Client: Which surface of the target, a DUF1559 domain-containing protein from an Armatimonadota bacterium, does this minibinder cover?

The target: MGDARSWVDTIQPYSKSLLIHRCPSDSSSLWEAQGEHRTTSYGLNAYFTPNHAPYFGVRMANVNTPAQCILAAELTDPVTEDHFMPMMFGNPPKVNDPDGMEEQWDRDKAEPKQVAIRRHQGGANYVFAEGHTKFHRFDQTWQQAIGQAPTVDWYDPEKL

The starting binder: GVTQAEIDAAVAHIVRSVDQEGEEMAPFFVAFMATKLKNKHPGADYQDIKKRLRKRFDEVMRAR

Predicted starting complex, target first:
């Protein structure tokens, strides 16, 4: 979880517990891997990671609608990072470098590669910037037509 | 609509981002900033914003 501990201290105790523990349903084989290994079941929305292009860290005080902005989400089994890249969701137009955008989005399934969107009864638990956790189906959180900006995006703290 | 000042500010952000991550990431950063501007200007055309950002970004990079 890097140096994001101050915002973790301000969220509800239930949500904080999800961010610092391995969830019982997280059966990833990478928890015990040598070298690069899994360190968390929930990852931070990369919009909030400091000093990382292209957003360079959105501060919690600048979140427009904290109760509607996703702060953390369940990571898929292969992820060893402590964050996910929601700005790389969707089907951007193909350009000279399509691999950078496609690595975080499964075009065939129209779903993210880093966020485990169906781990709990066809949906997932999401931690919101205000501090609560709630179950949602992914299509409530994200919608984007090919070649367009997203029309539903609960991850961009400045959209909400 | 989207002002030239907004385009220039977004391009400065893209330049900072490519300086950190490499110019091969420019298409992603252009799309990222175009989404930000579209969110601020819902009536604007997303693809037009991308074109304006790419054009201005290329001009800035050539001048360096």

Consultant: Mostly loops. Its three helices cover the target's Pro54 and Phe56, a methionine patch around Met87, acidic Asp156 and Glu158, and the Gly147 to Ala149 stretch. All structures and outcomes here are computed predictions of the interface, not measurements.

Client: In the first round, the binder gets histidine in place of Ser17 and glutamate in place of Lys38. Tighter or looser?

Consultant: Far looser, by prediction. Ser17 lies against the target's Pro54 and Lys38 against its Ala149, but the variant has no reliable placement. Crowding or charge reversal could be responsible. The starting design remains the current lead.

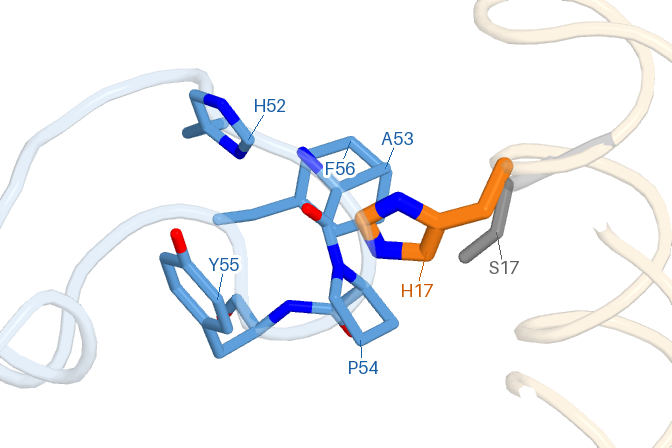
Histidine in place of Ser17, overlaid on the earlier pose near target Pro54 and Phe56, with the old side chain gray, the new orange and target residues blue. Each close-up shows one of several predicted models, with close polar atoms joined by dashes; the text goes by what most predictions agree on, which may be fewer bonds.

Client: How would you categorise lysine in place of Arg16 with arginine in place of Lys50?

Consultant: Affinity-enhancing, as modelled. Position 16 keeps its contact with the target's Phe56. Lys50 only grazes the target's Pro93, whereas the longer arginine forms a salt bridge with its Asp97, the likelier source of the gain. Both mutations enter the current lead.

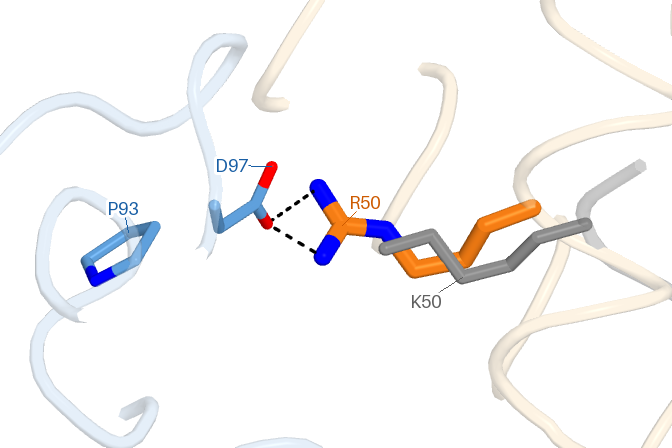
Arginine in place of Lys50, with target Pro93 and Asp97.

Client: Does leucine in place of His13, with histidine in place of Arg54, make a better binder?

Consultant: No, a worse one is predicted. Leucine touches the target's Pro54 and Phe56 but cannot make His13's hydrogen bond to the Pro54 backbone, which may explain it. The binder's own position 54 has no lasting target contact either way.

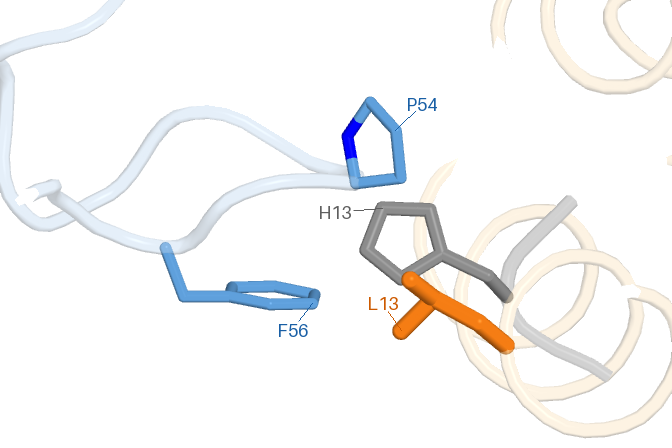
Leucine in place of His13, with target Pro54 and Phe56.

Client: Is binding tighter or looser with tyrosine in place of Phe28 and asparagine in place of Lys36?

Consultant: Far looser in the model, with no dependable pose. Phe28 rests on the target's Met87, Met88 and Met101, where tyrosine would add a hydroxyl. Neutral asparagine would forfeit Lys36's salt bridges to the target's Asp156 and Glu158.

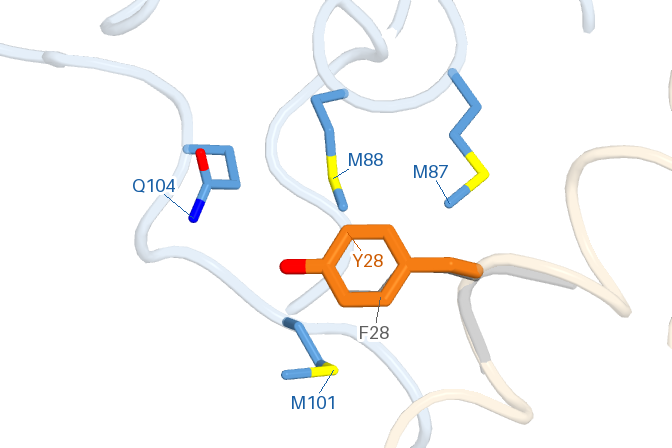
Tyrosine in place of Phe28, overlaid on the earlier pose near target Met87, Met88 and Met101.

Client: Which category fits histidine in place of Ser17 with lysine in place of Phe28?

Consultant: Strongly affinity-reducing, by prediction, and the placement is uncertain. Lysine brings charge to the target's methionines, but both histidine variants have now lost their pose, so I suspect crowding at its Pro54.

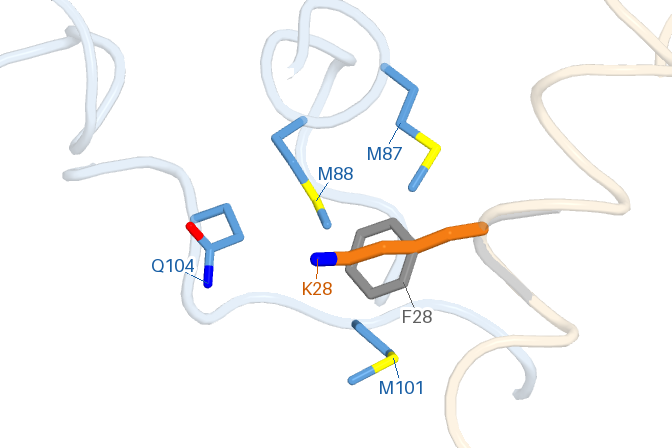
Lysine in place of Phe28, overlaid on the earlier pose near target Met87, Met88 and Met101.

Client: Do arginine in place of Phe28 and isoleucine in place of Lys36 improve the binder?

Consultant: No, it is predicted to be far worse, without a trustworthy pose. Arginine would face the target's nonpolar methionines, and isoleucine cannot pair with its acids. Losing Lys36 is shared with the fourth round, though never tested alone.

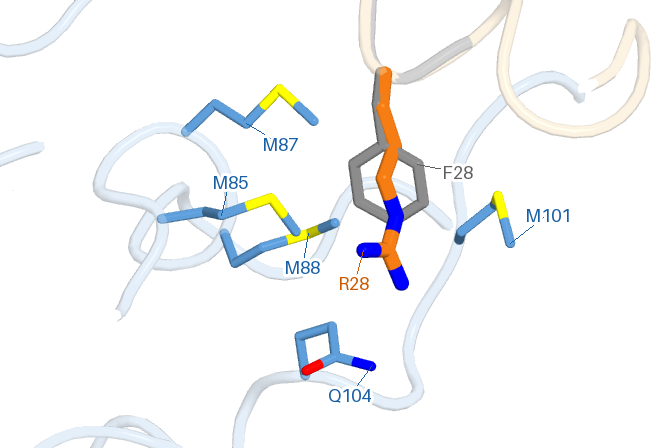
Arginine in place of Phe28, overlaid on the earlier pose near target Met87, Met88 and Met101.

Client: Tighter or looser with threonine in place of Gln20 and asparagine in place of Tyr46?

Consultant: Much looser, as computed, and no clear pose emerges. Gln20 hydrogen-bonds to the target's backbone at Asn51 and Ala53, while Tyr46 covers its Gly147, Gln148 and Ala149. The smaller replacements may both fall short.

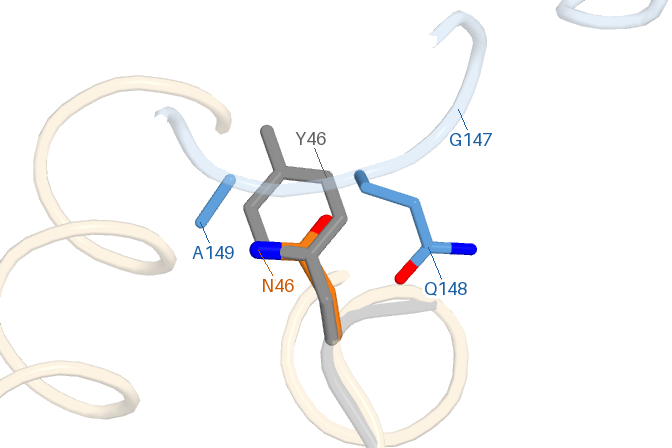
Asparagine in place of Tyr46, overlaid on the earlier pose near target Gly147, Gln148 and Ala149.

Client: How do you class tryptophan in place of Tyr46 with glutamate in place of Arg50?

Consultant: Sharply affinity-reducing in the prediction, with the binder's position unresolved. Glutamate would replace attraction to the target's Asp97 with repulsion, and tryptophan may be too bulky beside its Gly147.

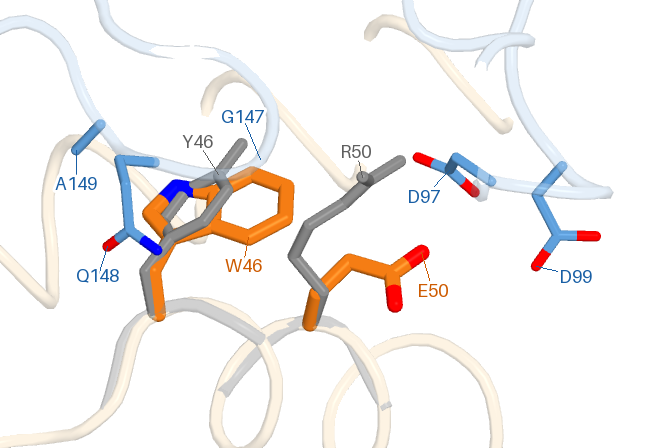
Tryptophan in place of Tyr46 and glutamate in place of Arg50, overlaid on the earlier pose near target Asp97 and Gly147 to Ala149.

Client: Is the binder better with leucine in place of Lys16 and lysine in place of Phe28?

Consultant: No, it is predicted to be about the same, so the current lead stays. Leucine still meets the target's Phe56, and lysine lies along the same methionines as Phe28, presumably through its hydrocarbon stem. That points to His17 as the problem in the fifth round.

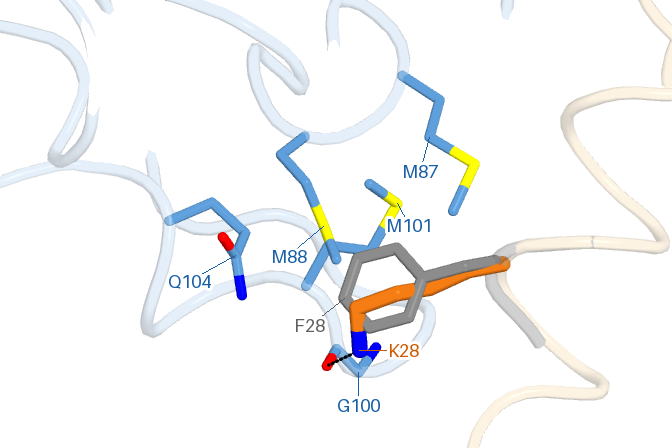
Lysine in place of Phe28, with target Met87, Met88 and Met101.

Client: What about aspartate in place of Glu21 with lysine in place of Pro27: tighter or looser?

Consultant: Looser, the model says. Position 21 still only brushes the target's Ala53, and position 27 still touches its Asp99, with no salt bridge gained. The contacts don't explain the loss.

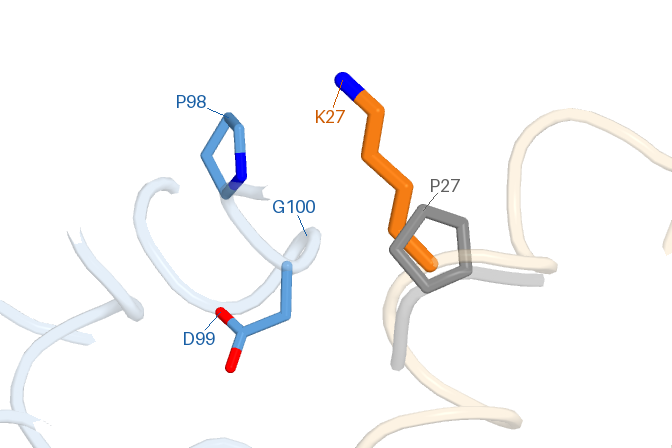
Lysine in place of Pro27, with target Pro98, Asp99 and Gly100.

Client: Categorise valine in place of Phe29 with tryptophan in place of Gln47.

Consultant: Heavily affinity-reducing, as predicted, with no credible placement. Valine would probably leave a gap where Phe29 meets the target's Ala53, Pro54 and Met87. Tryptophan may also disrupt Gln47's hydrogen bond to the target's Gly147 backbone.

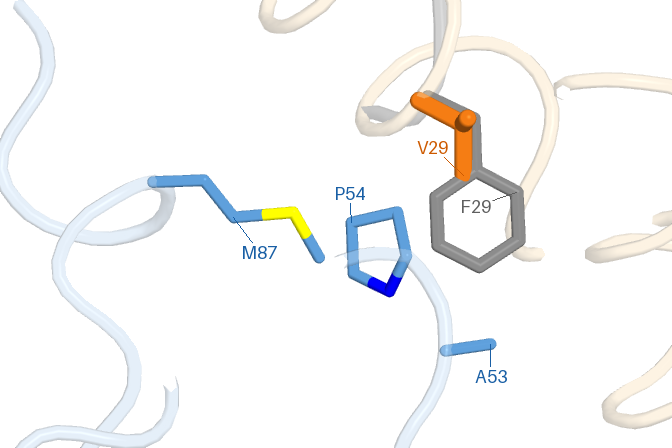
Valine in place of Phe29, overlaid on the earlier pose near target Ala53, Pro54 and Met87.

Client: Does methionine in place of Ser17, with tryptophan in place of Met25, give a better binder?

Consultant: No, a worse one by prediction. Met17 reaches beyond the target's Pro54 to Ala53 and Phe56, and Trp25 settles on its Met88, which Met25 only skims. But the binder shifts. Despite fresh contacts elsewhere, its Phe29 leaves the target's Pro54 and its Phe32 leaves Met87, suggesting that the added bulk displaces useful packing.

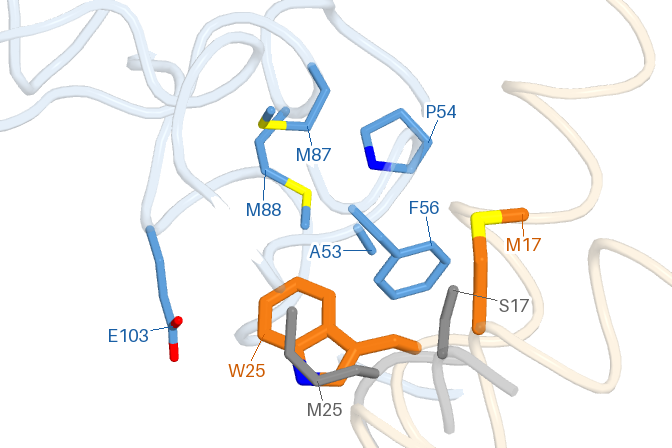
Methionine in place of Ser17 and tryptophan in place of Met25, with target Ala53, Pro54, Phe56 and Met88.

Client: Is it tighter or looser with arginine in place of His13 and tryptophan in place of Phe32?

Consultant: Tighter, in the prediction. Arg13 trades histidine's contacts at the target's Pro54 and Phe56 for a salt bridge to its Glu158. Trp32 loses the target's Met87 but stays against Tyr47, Pro54 and Tyr55, and adds hydrogen bonds to Tyr55 and Asp156 that phenylalanine cannot make. The pose shifts, letting the binder's Glu21 hydrogen-bond to the target's Ala53 backbone. Either mutation may deserve the credit, and both join the current lead.

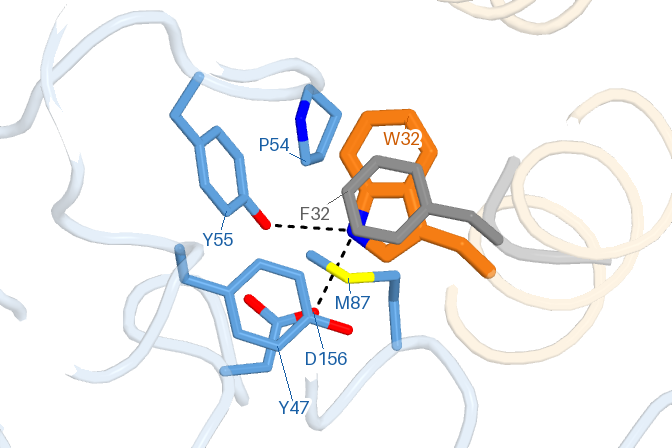
Tryptophan in place of Phe32, with target Tyr47, Pro54, Tyr55 and Asp156.

Client: Which category for valine in place of Ala31 with glutamine in place of Arg50?

Consultant: Affinity-reducing, as computed. Ala31 hardly reaches the target's Asn91, while valine meets its Pro93. Arg50, now just grazing the target's Pro92 and Pro93, gives way to a glutamine with no stable contact. The binder's Tyr46 also slips off the target's Gly147, which may contribute.

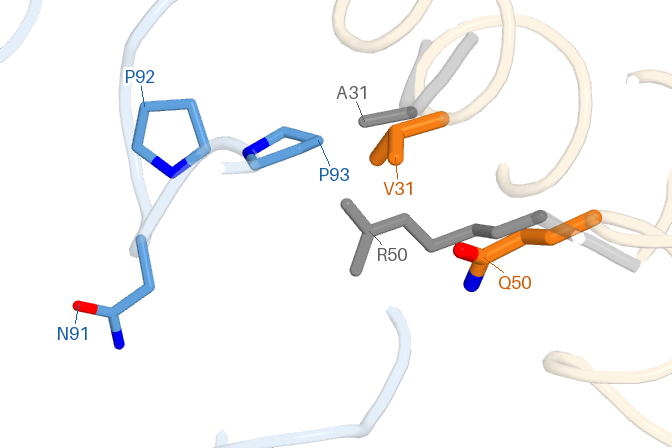
Glutamine in place of Arg50 and valine in place of Ala31, with target Asn91, Pro92 and Pro93.

Client: Do glycine in place of Glu24 and alanine in place of Phe28 make it better?

Consultant: Yes, they are predicted to, and both pass into the current lead. Phe28 touches the target's Met88 and Met101, whereas alanine nestles against Met87 and Met88. Glu24 has no steady contact, and glycine sits just within reach of the target's Asp97. Less bulk or less charge repulsion might allow a closer fit.

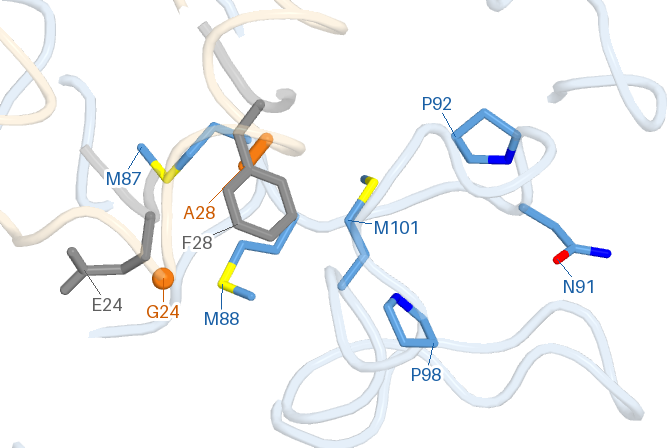
Alanine in place of Phe28 and glycine in place of Glu24, with target Met87, Met88 and Met101.

Client: Tighter or looser with isoleucine in place of Met25 and leucine in place of Asp58?

Consultant: Looser, as modelled. Position 25 swaps the target's Met88 for Met101, while position 58 stays off the interface. The binder's Ser17 and Glu21 lose the target's Pro54 and His52 respectively, perhaps because branched isoleucine fits less easily than flexible methionine.

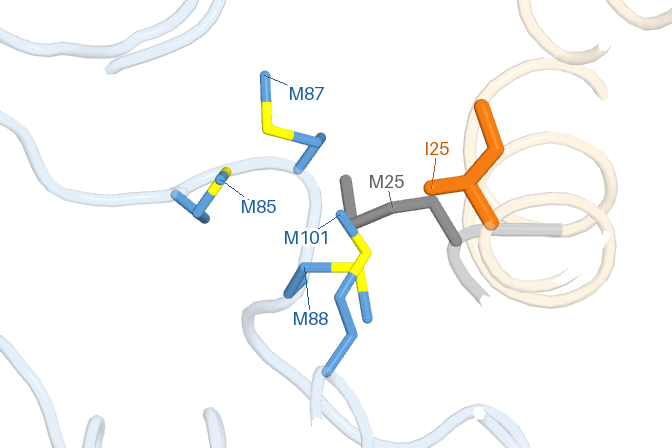
Isoleucine in place of Met25, with target Met88 and Met101.

Client: Which design comes out best overall?

Consultant: The one carrying Arg13, Lys16, Gly24, Ala28, Trp32 and Arg50. It has a confidently modelled interface and is predicted to bind far better than the start.

Its sequence: GVTQAEIDAAVARIVKSVDQEGEGMAPAFVAWMATKLKNKHPGADYQDIRKRLRKRFDEVMRAR

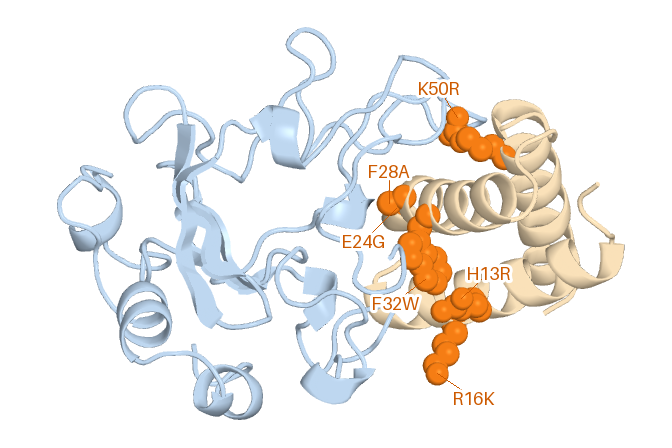
The final complex, with the target pale blue, the binder pale orange and side chains that differ from the start as orange spheres.

Client: So what does this target want from a binder?

Consultant: The predictions favor aromatic binder residues around the target's Pro54: Phe29, and Trp32 with its hydrogen bonding. They favor positive Arg13 and Lys36 at the target's Glu158 and Asp156, and Gln20, Glu21 and Gln47 bonding to its backbone. The binder's Tyr46 covers the target's Gly147 to Ala149, and Arg50 ends up against its Pro92. The methionine patch needs no aromatic ring, as the binder's Ala28 and Met25 serve there.

They disfavor bulk at binder position 17, loss of positive charge at 36 or 50, and smaller side chains at 20, 29 or 46. Since every round pairs two mutations, these single-position preferences remain inferences.